Engineer: What is the target, and where is its site?

Analyst: It is a putative transcriptional regulator from Eubacterium cellulosolvens, possibly just one domain. The site spans its N-terminus and nearby helices and loops. Every structure and effect here comes from computational prediction, not measurement.

Engineer: The target sequence is MSFIDYLDRRPIYEQIVDYYRQLILTGALESGEALPSVRKMAADLSINPNTIQKAYLILEKTGYIYAVRGRGNFVADISKIAEDQKETYRKQLEEAASLAADMGVSKEECMQILDRVYSEKTNQRGVGK

Our first baseline, a 72-residue minibinder, is MSEKVKKLIKEFMDALPKSASKSERKLVRKLYENGLKGTSEYLISPKLSKSTLQFLINNAKEFRKRLREAKQ

Co-folded model of the target and the binder:
């Protein structure tokens, strides 16, 4: 399966949750888009439907999707969540840079690492930058 | 479909990983022609390789933005 890693430490349902959170946060899935039904997702991934249902429940409880009885599950408006997540990543970057500086990693090397990371992201896109 | 939209789709199709198979390219073109709307299912499709899927994910927002601009 394309995104499930059976060698990963995370349970399968957590991998599904993390995958869809990233799709929603990055805008790969737009607000109001339907998720696959539990049955279709279970069939396509060859995974127990209860595992899919558990993942969808977590996504709903954490505000990423909403359920409409008889219609399915849909991507929520997560504009506040997306901004909060960006702030979390900014803080994590600041913490990592502080620890690196404490260990003697130069500013120049940190900038080279950032250049490499951003270049890799541009190459993975292949369009627009 | 307008020439602006055809050109946009060609640009994104040309940027697909070289490893993408002929069948993958046909599916991706169809997804772009449909504006990537209502197709969260392509993100779990067994017909797409990991690299093709990652390309679609990384570029979905930009494609939709430029599609809207091309239709104005």
């Amino acid at each position: 399966m394309s995104f499930i890693d059976y060698l990963d430490r995370r349970p399968i349902y957590e991998q599904i949750v993390d995958y869809y959170r990233q799709l929603i946060l990055t805008g790969a899935l737009e607000s109001g888009e339907a998720l696959p039904s539990v049955r279709k997702m279970a069939a396509d991934l060859s995974i127990n439907p209860n595992t899919i249902q558990k993942a969808y429940l977590i996504l709903e409880k954490t505000g990423y999707i909403y359920a409409v009885r008889g219609r399915g599950n849909f991507v929520a408006d997560i504009s506040k969540i997306a901004e909060d997540q960006k702030e979390t990543y900014r803080k994590q970057l600041e913490e990592a840079a502080s620890l690196a500086a404490d260990m003697g990693v130069s500013k120049e090397e940190c900038m080279q690492i950032l250049d490499r990371v951003y270049s890799e992201k541009t190459n993975q896109r292949g369009v627009g930058k | 479909m307008s020439e602006k939209v055809k050109k946009l789709i060609k640009e994104f199709m040309d940027a697909l990983p070289k490893s993408a198979s002929k069948s993958e390219r046909k599916l991706v073109r169809k997804l772009y022609e449909n504006g990537l709307k209502g197709t969260s299912e392509y993100l779990i499709s067994p017909k797409l390789s990991k690299s093709t899927l990652q390309f679609l994910i990384n570029n979905a927002k930009e494609f939709r933005k430029r599609l809207r601009e091309a239709k104005q």

Round one makes Y42M and I44V in binder helix 3. Tyr42 grazes target Ala28, while Ile44 packs against target Phe3, Pro36 and Met41. Does predicted binding survive intact?

Analyst: Yes, intact, and the baseline stays. Met42 makes no lasting contact, and Val44 rests on target Phe3 and Tyr20, so a smaller hydrophobic residue seems adequate.

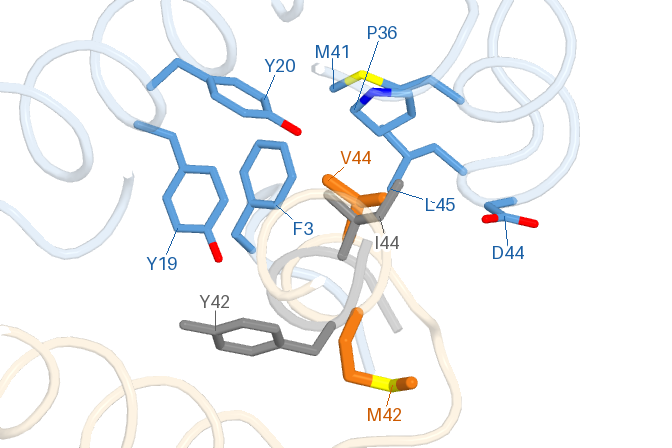
I44V and Y42M near target Phe3, Tyr20 and Met41, with old side chains gray, new ones orange and target residues blue. In every panel, a dashed line is a polar contact in that particular model; the description keeps to bonds found in a majority of the models.

Engineer: F12I changes a helix 1 residue lying against target Val127. Is predicted binding gained or reduced?

Analyst: Neither, so we keep Phe12. Isoleucine also touches Val127, suggesting the ring is dispensable.

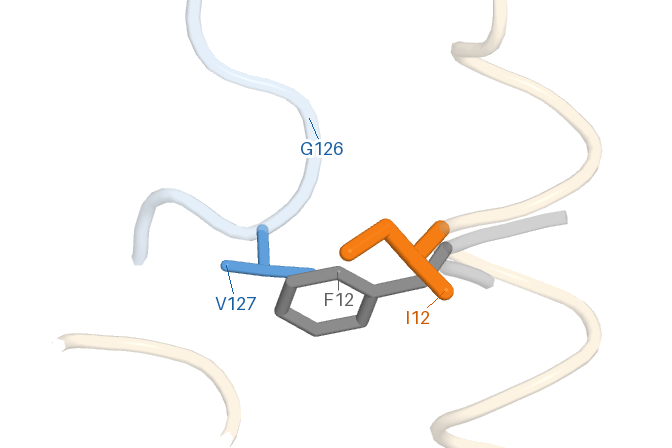
F12I beside target Gly126 and Val127.

Engineer: Next are I57E and R64A in helix 4. Ile57 contacts target Leu23. Arg64 hydrogen-bonds to the target backbone at Gly27 and Ala28 and forms salt bridges with Glu30 and Glu33. Is binding tightened or loosened?

Analyst: Greatly loosened, by the look of the prediction, and both are dropped. The variant cannot be placed reliably. Putting a charge against leucine or removing arginine's polar network could each be responsible.

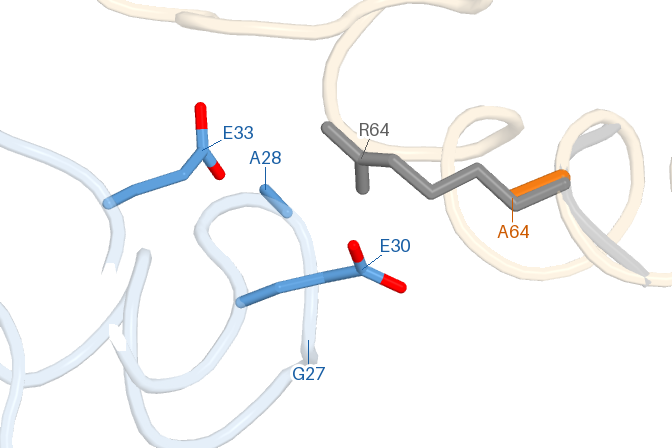
R64A, laid onto the earlier pose, near target Gly27, Ala28, Glu30 and Glu33.

Engineer: Does I44H, at the contact with target Phe3, Pro36 and Met41, leave predicted binding unchanged?

Analyst: Yes, essentially, so Ile44 stays. Histidine keeps those neighbours and hydrogen-bonds to target Asp44, perhaps only offsetting the cost of burying a polar ring.

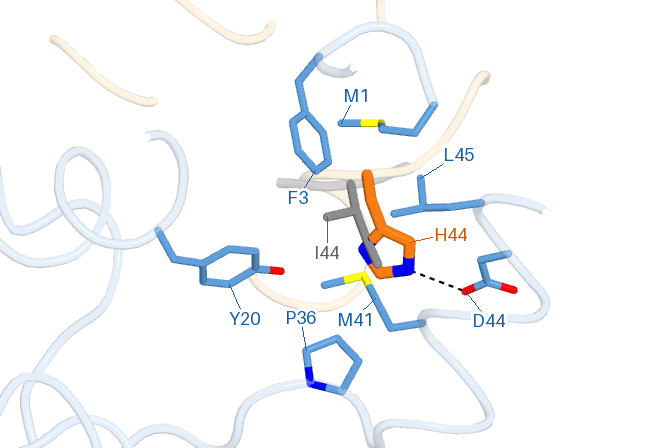
I44H among target Phe3, Pro36, Met41 and Asp44.

Engineer: Leu53, in helix 4, just brushes target Ser2 and Tyr19. Does predicted binding survive L53R?

Analyst: Yes, and it improves, giving a new baseline. Arg53 hydrogen-bonds to the backbone of target Met1, probably helped by its long reach. Binder Ile44 also picks up target Tyr20.

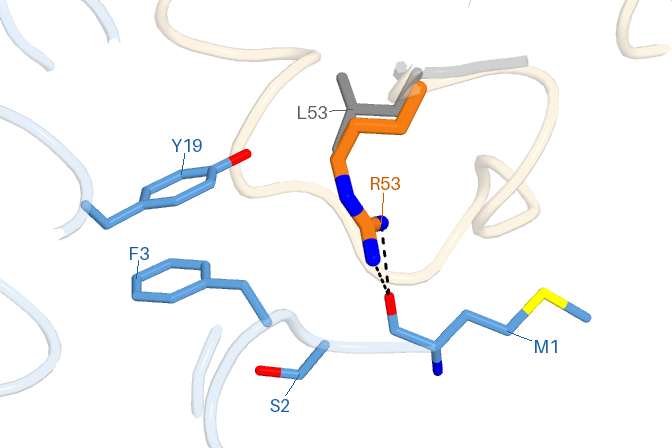
L53R near target Met1, Ser2, Phe3 and Tyr19.

Engineer: L36M and G38N alter two loop residues that skim target Glu33. Is modelled binding gained or reduced?

Analyst: Gained, and both join the baseline. Each still only skims Glu33, but binder Thr39 now meets target Leu29, and binder Ser40 swaps its hydrogen bond from target Ala34 to Tyr20. The loop may reseat helix 3, though neither mutation can be credited alone.

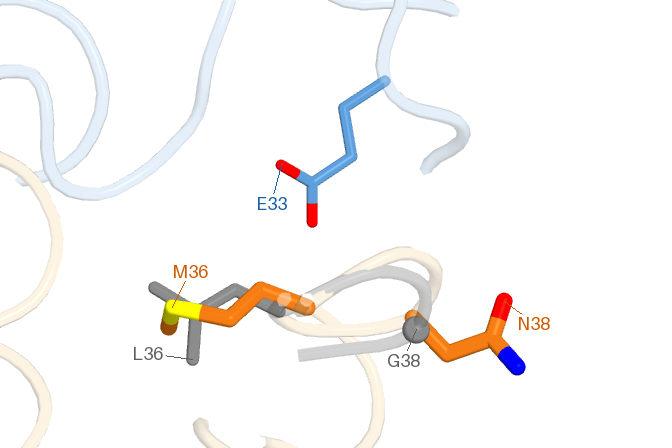
L36M and G38N near target Glu33.

Engineer: Glu41, in helix 3, lies against target Pro36 and Lys40. Does E41K tighten or loosen binding?

Analyst: It loosens it sharply in the prediction, so Glu41 stays. Lysine loses Pro36 while remaining beside Lys40, where like charges probably repel.

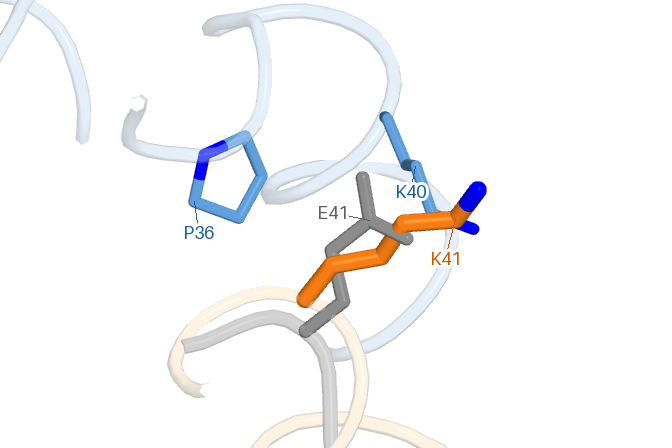
E41K beside target Pro36 and Lys40.

Engineer: Phe55, in helix 4, now hardly reaches target Arg125. Does F55D leave computed binding unchanged?

Analyst: Yes, and the baseline holds. Aspartate finds no stable partner despite the nearby positive charge, so this position looks peripheral.

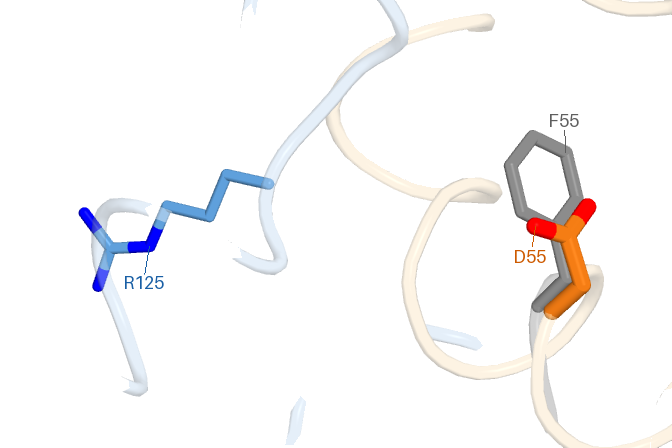
F55D near target Arg125.

Engineer: Now P46L and N59E. Loop residue Pro46 shares a backbone hydrogen bond with target Met1. Asn59, in helix 4, packs on target Arg125 and bonds to its backbone. Does predicted binding survive intact?

Analyst: No, it weakens, and neither is kept. Leu46 touches target Ser2 instead, and Glu59 only grazes Arg125. Losing either hydrogen bond could explain it.

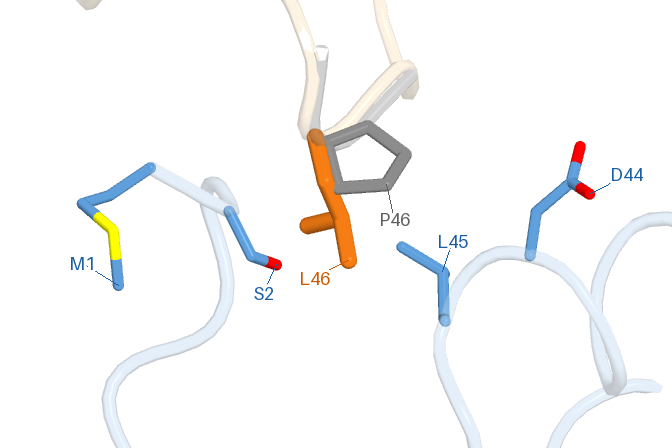
P46L near target Met1, Ser2 and Asp44.

Engineer: Arg66, in helix 4, brushes target Val127. Is predicted binding gained or reduced with R66Q?

Analyst: Neither, so Arg66 remains. Glutamine just brushes target Gly128 instead; little seems at stake here.

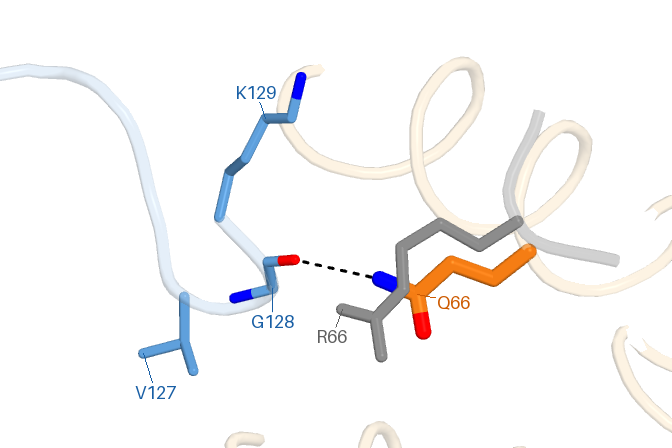
R66Q near target Val127, Gly128 and Lys129.

Engineer: Loop residue Leu48 bonds backbone to backbone with target Met1. With L48G, is binding tightened or loosened?

Analyst: Much loosened, going by the model, and Leu48 stays. The bond persists, though binder Glu41 loses target Pro36. The contacts hardly explain so large a fall; glycine may leave the loop too flexible.

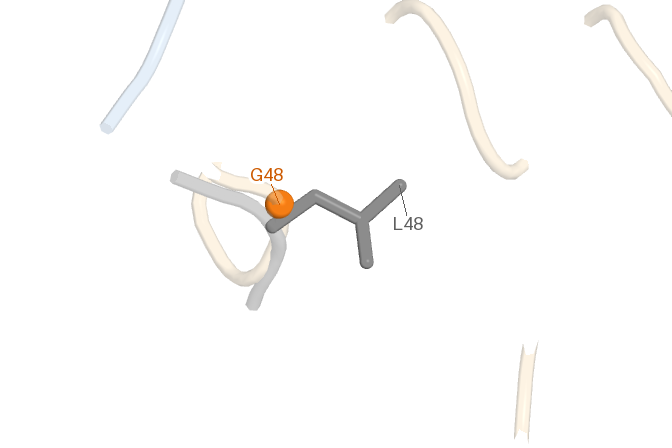
L48G, with no target residue close enough to draw.

Engineer: In helix 4, Arg53 bonds to the backbone of target Met1, and Glu62 has no regular partner. Do R53L and E62H leave predicted binding unchanged?

Analyst: No, it goes far down, and both are discarded. His62 hydrogen-bonds to target Arg125 and Val127, but Leu53 loses the Met1 bond. Round five makes that loss the likelier cause, though histidine may contribute.

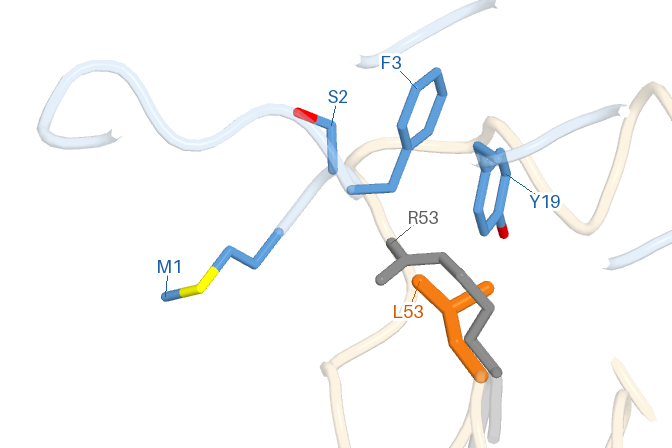
R53L near target Met1, Ser2, Phe3 and Tyr19.

Engineer: Ser40 hydrogen-bonds to target Tyr20, touches Leu29 and bonds through its backbone to Glu33. Does modelled binding survive S40I, paired with E62W at that unengaged position?

Analyst: No, it weakens, so the baseline stands. Ile40 packs on target Tyr20, Leu29 and Pro36 without the hydroxyl's bond, and Trp62 meets target Arg125. Binder Glu41 and Ile44 both lose target Pro36, suggesting crowding, although the mutations' effects cannot be separated.

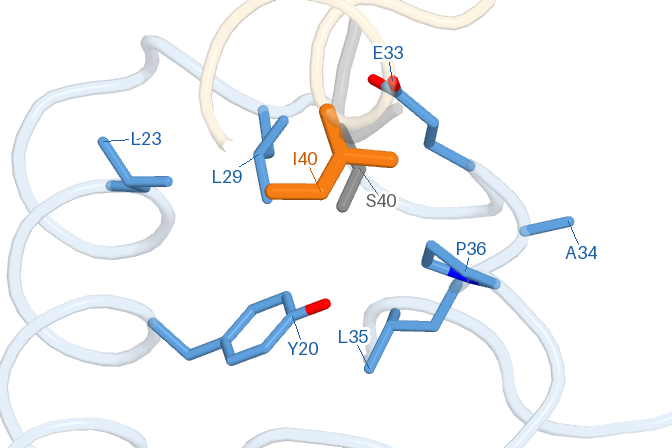
S40I among target Tyr20, Leu29, Glu33 and Pro36.

Engineer: Phe12 rests on target Val127, and Ile44 on target Phe3, Tyr20, Pro36 and Met41. Is predicted binding gained or reduced with F12Q and I44V?

Analyst: Gained, and both enter the baseline. Gln12 has no consistent contact, Val44 keeps all but Pro36, and binder Pro46 now touches target Asp44. Valine may fit more snugly, but its pairing in round one was neutral, so the cause remains uncertain.

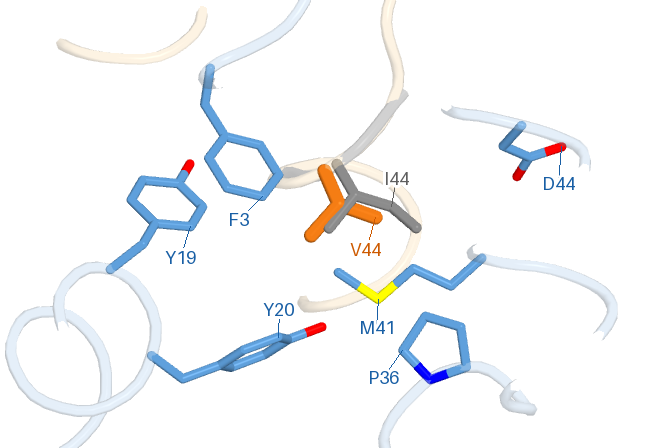
I44V among target Phe3, Tyr20, Pro36 and Met41.

Engineer: In the loop, Pro46 bonds to target Met1 and touches target Asp44, while Ser49 has no settled contact. Do P46I and S49F tighten or loosen binding?

Analyst: They loosen it greatly in the prediction, and both are dropped. Ile46 merely grazes target Ser2, and Phe49 target Met1. Both proline replacements lose the Met1 bond, hinting that proline shapes the loop, though neither comes alone.

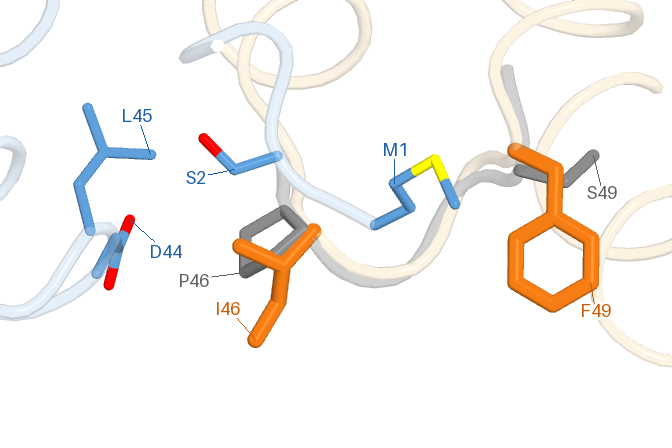
P46I and S49F near target Met1, Ser2 and Asp44.

Engineer: Val44 contacts target Phe3, Tyr20 and Met41, and Leu48 bonds to the backbone of target Met1. Do V44Y and L48M leave predicted binding unchanged?

Analyst: No, it goes down, and neither is kept. Met48 preserves the bond. Tyr44 trades target Tyr20 for Pro36, Leu45 and a hydrogen bond to Asp44, which binder Pro46 no longer touches. Tyrosine may be too large even where histidine fits, but methionine could share the blame.

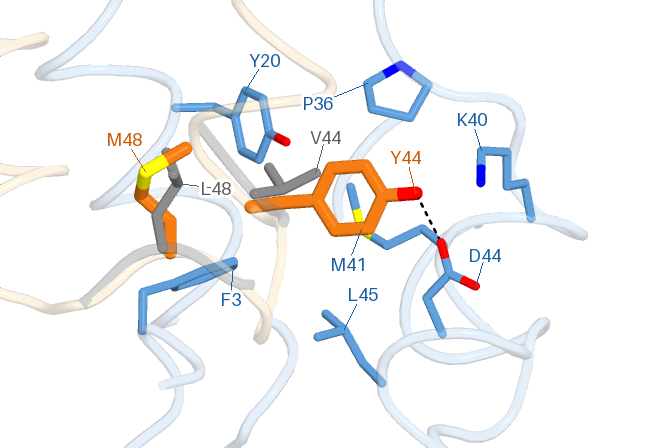
V44Y and L48M near target Phe3, Met41, Asp44 and Leu45, with the old binder laid onto the new pose.

Engineer: Which design is best overall?

Analyst: The one carrying F12Q, L36M, G38N, I44V and L53R: MSEKVKKLIKEQMDALPKSASKSERKLVRKLYENGMKNTSEYLVSPKLSKSTRQFLINNAKEFRKRLREAKQ

It is predicted to bind far better than the start, with a confidently modelled interface.

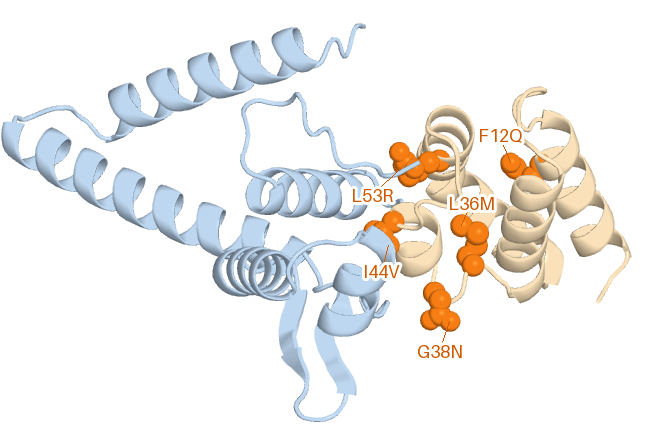
The final complex, target pale blue and binder pale orange, with changed side chains as orange spheres.

Engineer: What does this target want from a binder?

Analyst: The predictions favor Arg53 reaching the target's N-terminal backbone, alongside backbone bonds from Pro46 and Leu48 to target Met1. In helix 3, they favor a small hydrogen-bonding residue at 40 for target Tyr20, an acid at 41 beside target Lys40, and a compact hydrophobic residue at 44 against target Phe3 and Met41. Helix 4 appears to need hydrophobic Ile57 on target Leu23 and positive Arg64 at target Glu30 and Glu33, though those two are only changed together.

Avoid lysine at 41 and glycine at 48, and be wary of replacing Pro46 or adding much bulk at 40 or 44. Contacts with the target's tail around Arg125 and Val127 show no clear predicted benefit.